The target is a DHHA1 domain-containing protein from Bacillales.

Target sequence: TLGNVLVVYGEGWNTGILGIVASKLVGTYSRPAIVLGIDPVTGIAKGSGRSVDAFHLYQALDKHRDLMTAFGGHPMAAGLTLPAENLTELEAKLQEEASFLSKEDFRPALKREEKINIAD

Starting nanobody, numbered sequentially along the chain: QVKLQESGGGLVQPGESLTLSCAVSVRTLVFILMGWYRQAPGKQREMVASIFIDGDAYYLDSVKGRFTVSRDNTKNTVKLQMNSLKPEDTAIYYCNALGIRRGSEPLYWGQGTQVTVSS

The predicted pose of the binder on its target:
């Protein structure tokens, strides 16, 4: 069963694609997504987050700033840096922040495909 | 238990081609992202190519135009076509896959397959 927020991480991911991966997860699952790469030498995770209209990602992360060493962004997109050991707790806190979302907030959006079909 | 197994590595001369393949032990998981990483002697592991379930692909700049990643969603396989191979492509190549069952699941990794391009 998927959580209301997707938090995904792995060692050695190319940092240039983290925002793209997060955006694809949001598009596929209609859920906020945070994607992080872990540096195996330092144990530091760096990541990108993307969100949906119903979930103010910046505010949710800001409430838990004590888990992160750096954080910034805007309501729908964020960058963050934190010790990898804090990832489990951060995810748990974000699921709590998202616990009040209705199931209607996770319905897929079809607007993009309708605009692409221009052969009217 | 999810297991990824690479195949198709080997020794080739510069300019030749290889096709790597990666088989996943289960078919019931949906992998939103699959890809290939490599690790050369004395270097850190780096992303070579990644491909989403919808077919969008992303490549390391040094392999663009030479390597092509593809996937078969029915078989849960990912392939890397490597053309115009160079000695600097010598590395152990690892398959990886991202299966979203819970939001915190780590990436799945294969055991690796050696590609050696003679100098």
């Amino acid at each position: 069963t998927l959580g209301n927020v997707l938090v995904v991480y792995g060692e050695g991911w190319n940092t240039g694609i983290l925002g793209i991966v997060a955006s694809k997860l949001v598009g596929t699952y209609s859920r906020p997504a945070i994607v992080l790469g872990i540096d195996p030498v330092t144990g530091i995770a760096k990541g990108s987050g993307r969100s949906v209209d119903a979930f103010h990602l910046y505010q949710a992360l800001d409430k838990h700033r004590d888990l992160m060493t750096a954080f910034g962004g805007h309501p729908m997109a964020a960058g963050l840096t934190l010790p990898a050991e804090n990832l489990t707790e951060l995810e748990a806190k974000l699921q709590e922040e998202a616990s009040f979302l209705s199931k209607e907030d996770f319905r897929p959006a079809l607007k993009r495909e309708e605009k692409i079909n221009i052969a009217d | 238990q999810v297991k990824l197994q690479e195949s198709g590595g080997g020794l080739v001369q510069p300019g030749e081609s290889l096709t790597l393949s990666c088989a996943v032990s289960v078919r019931t998981l949906v992998f939103i992202l699959m890809g290939w990483y490599r690790q050369a002697p004395g270097k850190q592991r780096e992303m070579v190519a990644s491909i989403f379930i919808d077919g969008d692909a992303y490549y390391l700049d040094s392999v663009k135009g030479r390597f092509t990643v593809s996937r078969d969603n029915t078989k849960n396989t990912v392939k890397l076509q490597m053309n115009s191979l160079k000695p600097e492509d010598t590395a152990i190549y690892y398959c990886n896959a991202l299966g979203i069952r819970r939001g915190s699941e780590p990436l799945y990794w294969g055991q690796g397959t050696q590609v050696t391009v003679s100098s």

All structures and binding effects described here are computed predictions, and none has been measured.

## Design 1: G99A and G103R

Both mutations replace glycines in the binder's CDR3. Gly99 has no stable contact with the target, while Gly103 forms a backbone hydrogen bond with target Val7. The predicted binding outcome, with the starting nanobody as the baseline, is a gain.

Arg103 keeps that bond, lies against target Glu91 and Gln95, and forms a salt bridge with Glu91. The pose shifts, adding contacts that include a hydrogen bond from binder Tyr37 to target Trp13. Since Ala99 makes no lasting contact, the charge pair is the likelier cause, although neither mutation is tested alone. Both are carried forward.

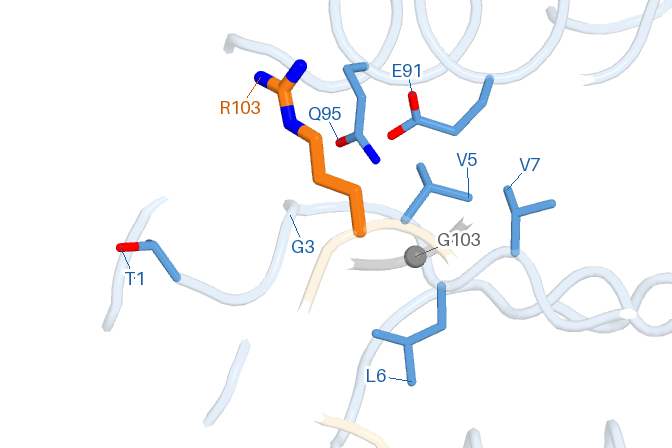
G103R near target Val7, Glu91 and Gln95, with the old residue in gray, the new in orange and the target's residues in blue. Throughout, dashed lines are the polar contacts of just the one model drawn; only those that persist from model to model count as bonds in the text.

## Design 2: L29F, F52L and R101Q

In the binder, CDR1 Leu29 has no steady partner, CDR2 Phe52 rests on target Val21 and Lys24, and CDR3 Arg101 grazes target Thr1 and Leu2. Relative to the baseline, these mutations sharply lower predicted affinity.

No reliable pose emerges. Leucine may cover the target helix less well than a flat aromatic ring, but the other mutations could contribute. Design 1 remains the baseline.

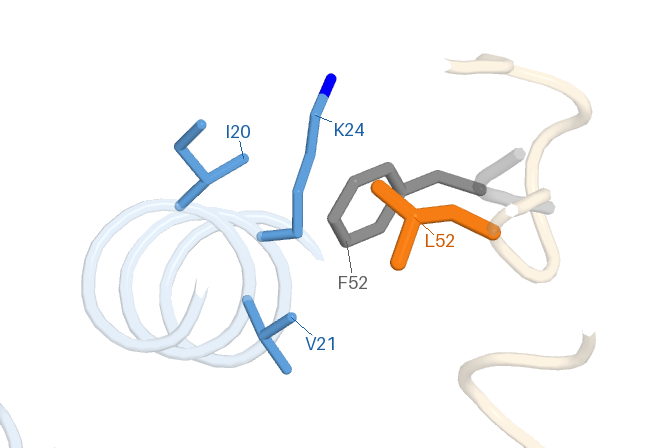
F52L beside target Ile20, Val21 and Lys24.

## Design 3: R102S and P106F

In CDR3, Arg102 only brushes target Thr1 and Leu2, and Pro106 sits against target Tyr9. Think of this pair as an upgrade to predicted binding.

Phe106 reaches both Val8 and Tyr9 on a target strand, while Ser102 has no stable contact. Elsewhere, binder Tyr58 gains target Ile17, and binder Leu33, Met47 and Leu98 lose some packing. The larger ring plausibly buries more nonpolar surface, though its effect cannot be separated from that of R102S. Both mutations join the baseline.

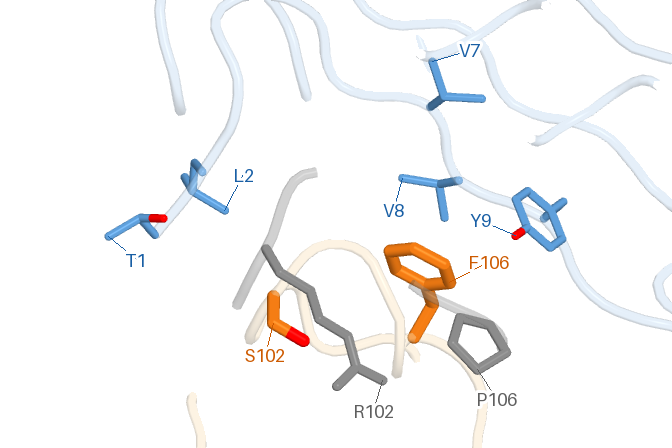
P106F and R102S with target Thr1, Leu2, Val8 and Tyr9.

## Design 4: I32V and D54E

Ile32 in CDR1 touches target Leu25 and Thr28, and Asp54 in CDR2 forms a salt bridge with target Lys24. According to the prediction, this variant binds worse than the baseline.

Val32 keeps the same partners and adds target Tyr29, and Glu54 retains the salt bridge. The contacts therefore do not explain the loss. Neither mutation is kept.

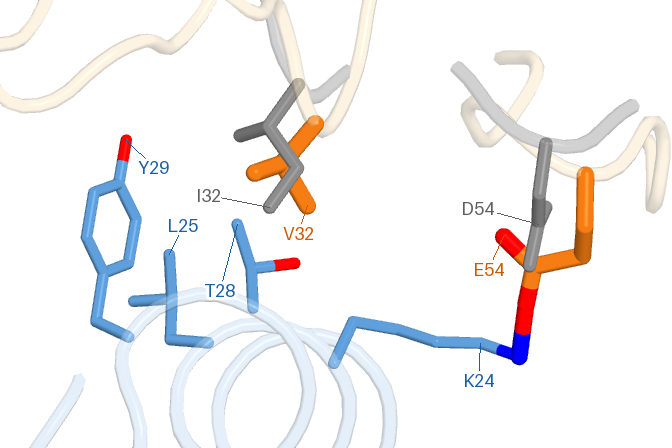
I32V and D54E with target Lys24, Leu25, Thr28 and Tyr29.

## Design 5: I53R, D56E and R101K

Binder Ile53 and Arg101 have no steady contacts in the baseline, while CDR2 Asp56 lies against target Lys24 and pairs with its charge. The computed outcome for binding, compared with the baseline, is a gain.

Glu56 keeps the salt bridge without the packing, Lys101 grazes target Leu2, and Arg53 finds no stable partner. Binder Ile32 now reaches target Tyr29, and framework Tyr37 settles against target Trp13. The benefit may thus come indirectly from a closer fit, and no single mutation can be credited. All three enter the baseline.

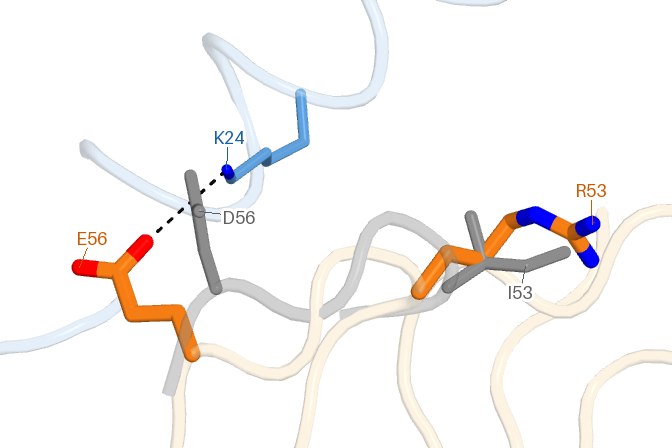
D56E and I53R with target Lys24.

## Design 6: I32V and F52W

Both binder positions face one target helix, with Ile32 on its Leu25, Thr28 and Tyr29, and Phe52 on its Ile20, Val21 and Lys24. With design 5 as the baseline, the pair greatly lowers modelled affinity.

The binder cannot be placed with confidence. Val32 still allowed a defined complex in design 4, which suggests that the bulky tryptophan adds to the damage. The baseline stands.

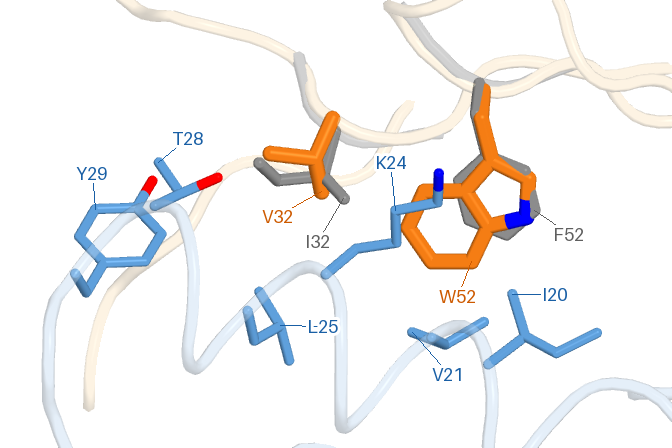
F52W and I32V, laid onto the earlier pose, with target Ile20, Val21, Lys24, Leu25, Thr28 and Tyr29.

## Design 7: V30P and L98Y

CDR1 Val30 lightly touches target Tyr29, and CDR3 Leu98 leans on target Trp13. These mutations amount to a large downgrade in predicted binding.

There is no dependable pose to inspect. Proline could distort CDR1 by restricting its backbone, and tyrosine could crowd the space beside target Trp13. Both are dropped.

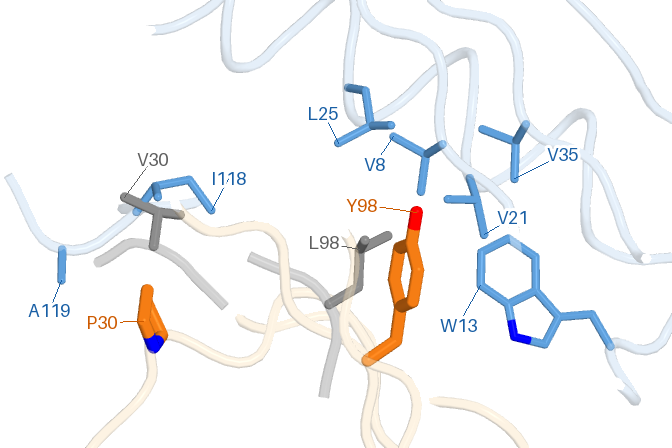
L98Y and V30P with target residues including Val8, Trp13, Val21 and Leu25.

## Design 8: F52Y and L107Y

Binder Phe52 covers target Ile20, Val21 and Lys24, while CDR3 Leu107 meets target Trp13. The variant is predicted to bind far worse than the baseline.

Its placement is uncertain. A hydroxyl at position 52 may be costly to bury against nonpolar residues, or a ring at 107 may not fit where leucine does. The baseline is unchanged.

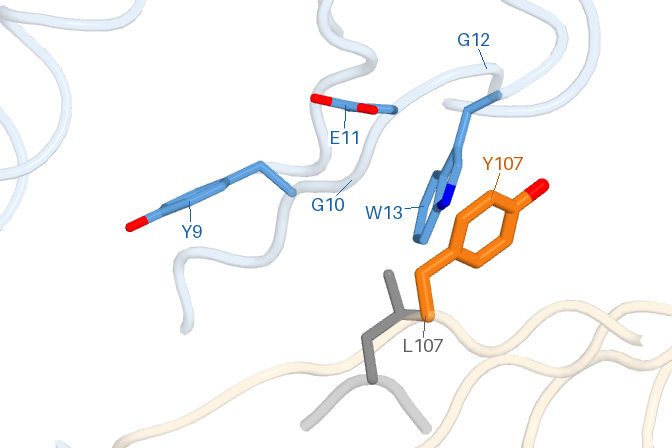
L107Y beside the target segment from Tyr9 to Trp13.

## Design 9: L33M and R103I

CDR1 Leu33 skims target Ile17 and Val21. In the current baseline, binder Arg103 forms a backbone hydrogen bond with target Thr1, rests against Leu2, Gly3 and Gln95, and makes its salt bridge with Glu91. The expected binding outcome against the baseline is a loss.

Met33 packs against target Val21. Ile103 keeps the backbone bond and the Gly3 contact but gives up the rest. A short, uncharged side chain cannot pair with target Glu91, which probably contributes to the loss. Neither mutation is retained.

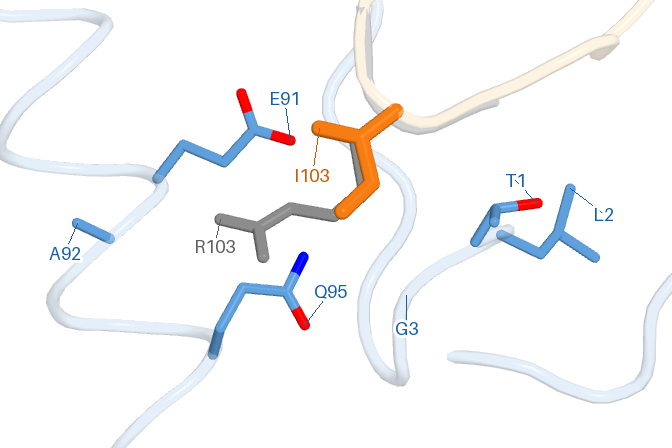
R103I with target Thr1, Leu2, Gly3, Glu91 and Gln95.

## Design 10: I32Y and E56D

Binder Ile32 nestles among target Leu25, Thr28 and Tyr29, and binder Glu56 pairs with target Lys24. Set against the baseline, these mutations steeply reduce predicted affinity.

No trustworthy complex results. Aspartate at 56 formed the salt bridge in earlier baselines, so the stronger suspect is Tyr32, whose ring may be too large for this site. The pair is discarded.

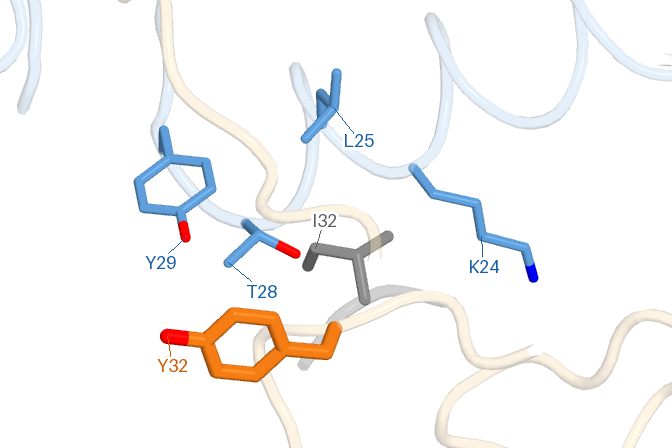
I32Y, laid onto the earlier pose, with target Lys24, Leu25, Thr28 and Tyr29.

## Design 11: D54W, R103A and F106W

Binder Asp54 and Arg103 form salt bridges with target Lys24 and Glu91, respectively, and binder Phe106 covers target Val8 and Tyr9. Think of this set as a major downgrade to modelled binding.

The pose shifts, none of the new residues holds a steady contact, and binder Ile32 leaves target Leu25. Removing charge pairs from CDR2 and CDR3 together may loosen both loops, and the larger ring at 106 may also fit poorly. The baseline stays.

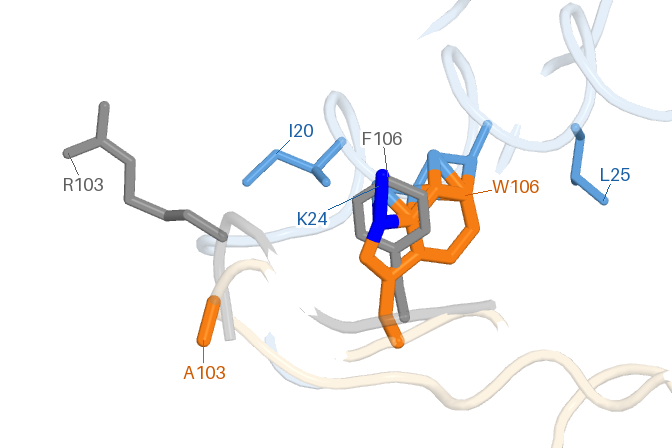
R103A and F106W, with the old binder laid onto the new pose and target Ile20, Lys24 and Leu25 drawn.

## Design 12: D54Y, L98F and F106V

Binder Asp54 pairs with target Lys24, Leu98 contacts target Trp13, and Phe106 lies over target Val8 and Tyr9. According to the prediction, the variant binds much more weakly than the baseline.

With no credible pose, the cause remains open. A lost charge at 54, extra bulk at 98 and reduced coverage at 106 could each matter. None is adopted.

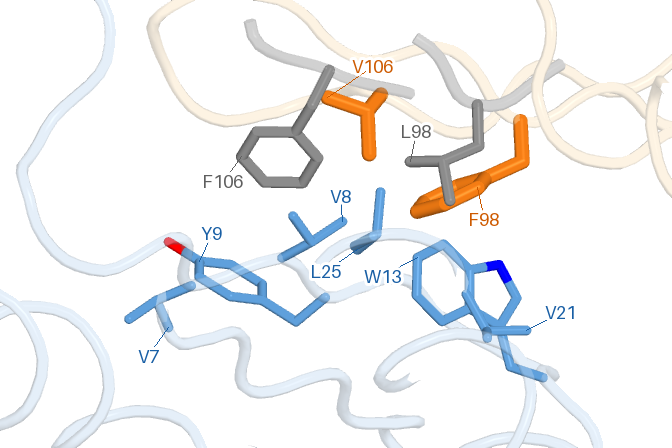
L98F and F106V with target residues including Val8, Tyr9 and Trp13.

## Design 13: D54V and I100D

Binder Asp54 bridges to target Lys24, while CDR3 Ile100 sits among target Leu2, Leu25 and Tyr29. The predicted result for binding, compared with the baseline, is a large loss.

The complex is poorly defined. Aspartate at 100 would bring a charge into a hydrophobic patch, where shedding water is costly, and valine at 54 cannot form a salt bridge. Either could be responsible, and both are left behind.

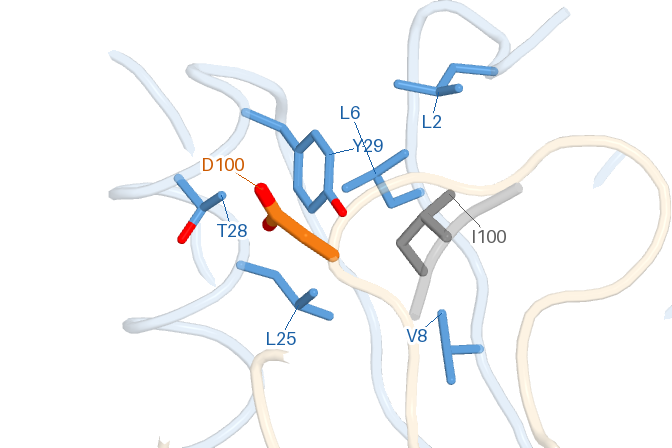
I100D, laid onto the earlier pose, with target residues including Leu2, Leu25 and Tyr29.

## Design 14: F52H and L98H

Binder Phe52 rests on target Ile20, Val21 and Lys24, and binder Leu98 on target Trp13. Relative to the baseline, the histidines strongly lower computed affinity.

No convincing pose is found. Histidine is more polar than either original residue and probably suits these nonpolar contacts less well. The baseline is retained.

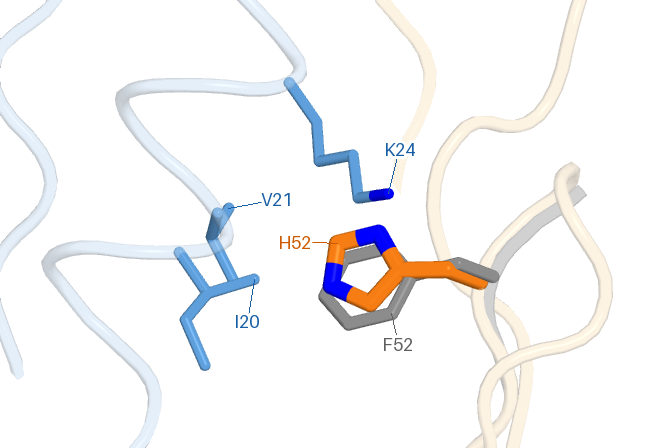
F52H, laid onto the earlier pose, with target Ile20, Val21 and Lys24.

## Design 15: Y58F, K101I and R103A

Binder Tyr58 contacts target Ile17 and Ile20, Lys101 grazes target Leu2, and Arg103 engages the target's first residues along with Glu91 and Gln95. Consider this combination a downgrade to predicted binding.

Phe58 keeps both partners, and Ile101 only brushes target Thr1 and Leu2. Ala103 loses the salt bridge and backbone bond, leaving glancing contacts. Binder Ile100 gains target Val8, while binder Leu98 loses target Trp13. As in design 9, removing the arginine is a plausible but unisolated cause. The mutations are not kept.

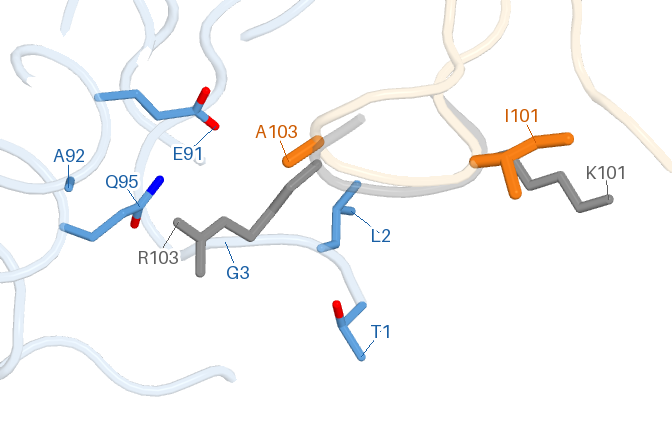
R103A and K101I with target Thr1, Leu2, Gly3, Glu91 and Gln95.

## Design 16: S102N and R103N

Binder Ser102 just reaches target Thr1, while Arg103 bonds to that residue's backbone and pairs with target Glu91. This variant is expected to bind far worse than the baseline.

Its pose is unresolved. The lost charge seems an incomplete explanation, because designs 9 and 15 also lack it and suffer less. Adjacent asparagines may additionally change the shape of the loop. The baseline holds.

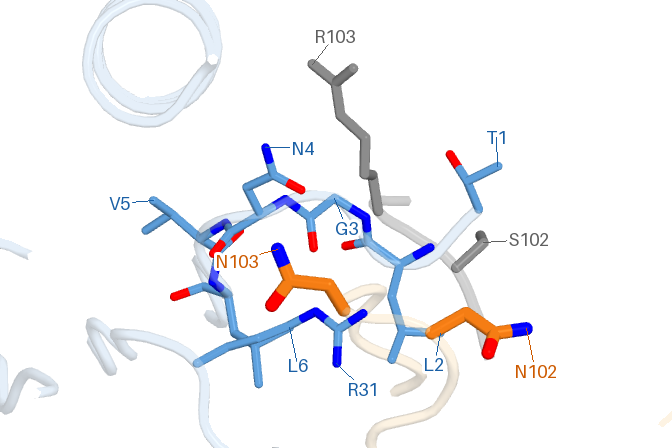
R103N and S102N, laid onto the earlier pose, with target Thr1 through Leu6 and Arg31.

## Design 17: E56Y, I100V and L107I

Binder Glu56 pairs with target Lys24, Ile100 touches target Leu2, Leu25 and Tyr29, and Leu107 meets target Trp13. The modelled binding outcome, with the baseline as the point of comparison, is a heavy loss.

No firm placement emerges. Tyr56 removes a negative charge, while the smaller Val100 and differently branched Ile107 may weaken packing. Their effects cannot be separated, and none is carried forward.

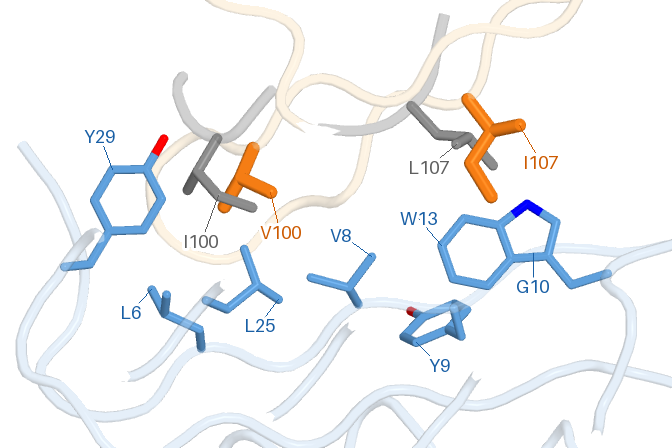
I100V and L107I with target residues including Val8, Trp13, Leu25 and Tyr29.

## The final design

Design 5 is the best overall and is predicted to bind far better than the starting nanobody, with a confidently modelled interface. It carries I53R, D56E, G99A, R101K, R102S, G103R and P106F.

Final sequence: QVKLQESGGGLVQPGESLTLSCAVSVRTLVFILMGWYRQAPGKQREMVASIFRDGEAYYLDSVKGRFTVSRDNTKNTVKLQMNSLKPEDTAIYYCNALAIKSRSEFLYWGQGTQVTVSS

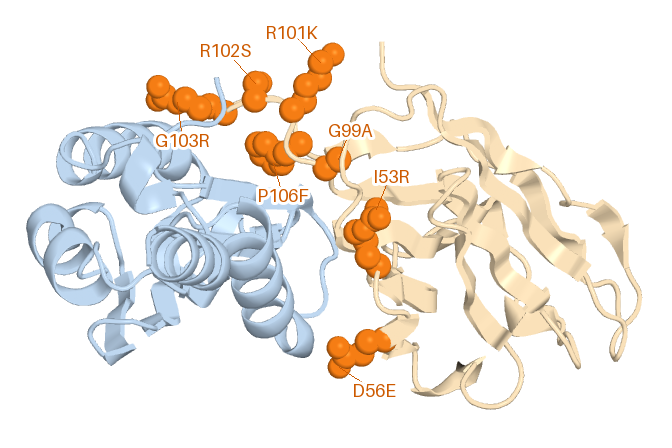
The whole final complex, with the target in pale blue, the binder in pale orange and side chains that differ from the start as orange spheres.

## What the predictions favor

Along the target helix from Ile17 to Tyr29, the predictions favor closely fitted nonpolar groups on the binder: isoleucine at 32 and 100, phenylalanine at 52 and an aromatic ring at 58. Binder Asp54 and Glu56 complement the positive charge of target Lys24. Around target Trp13 and Asn14, the interface rests on binder Leu98 and Leu107 together with framework Tyr37 and Met47. In CDR3, the favored design also has a long, positive Arg103 reaching target Glu91, and Phe106 covering target Val8 and Tyr9.

The predictions disfavor designs that remove these salt bridges, put polar or charged groups at binder positions 52, 98 or 100, or introduce larger rings at 32, 52, 98 or 107. Even conservative exchanges can lower predicted affinity while preserving contacts. Because every design combines mutations, these preferences are inferences from recurring patterns, and no position is tested alone.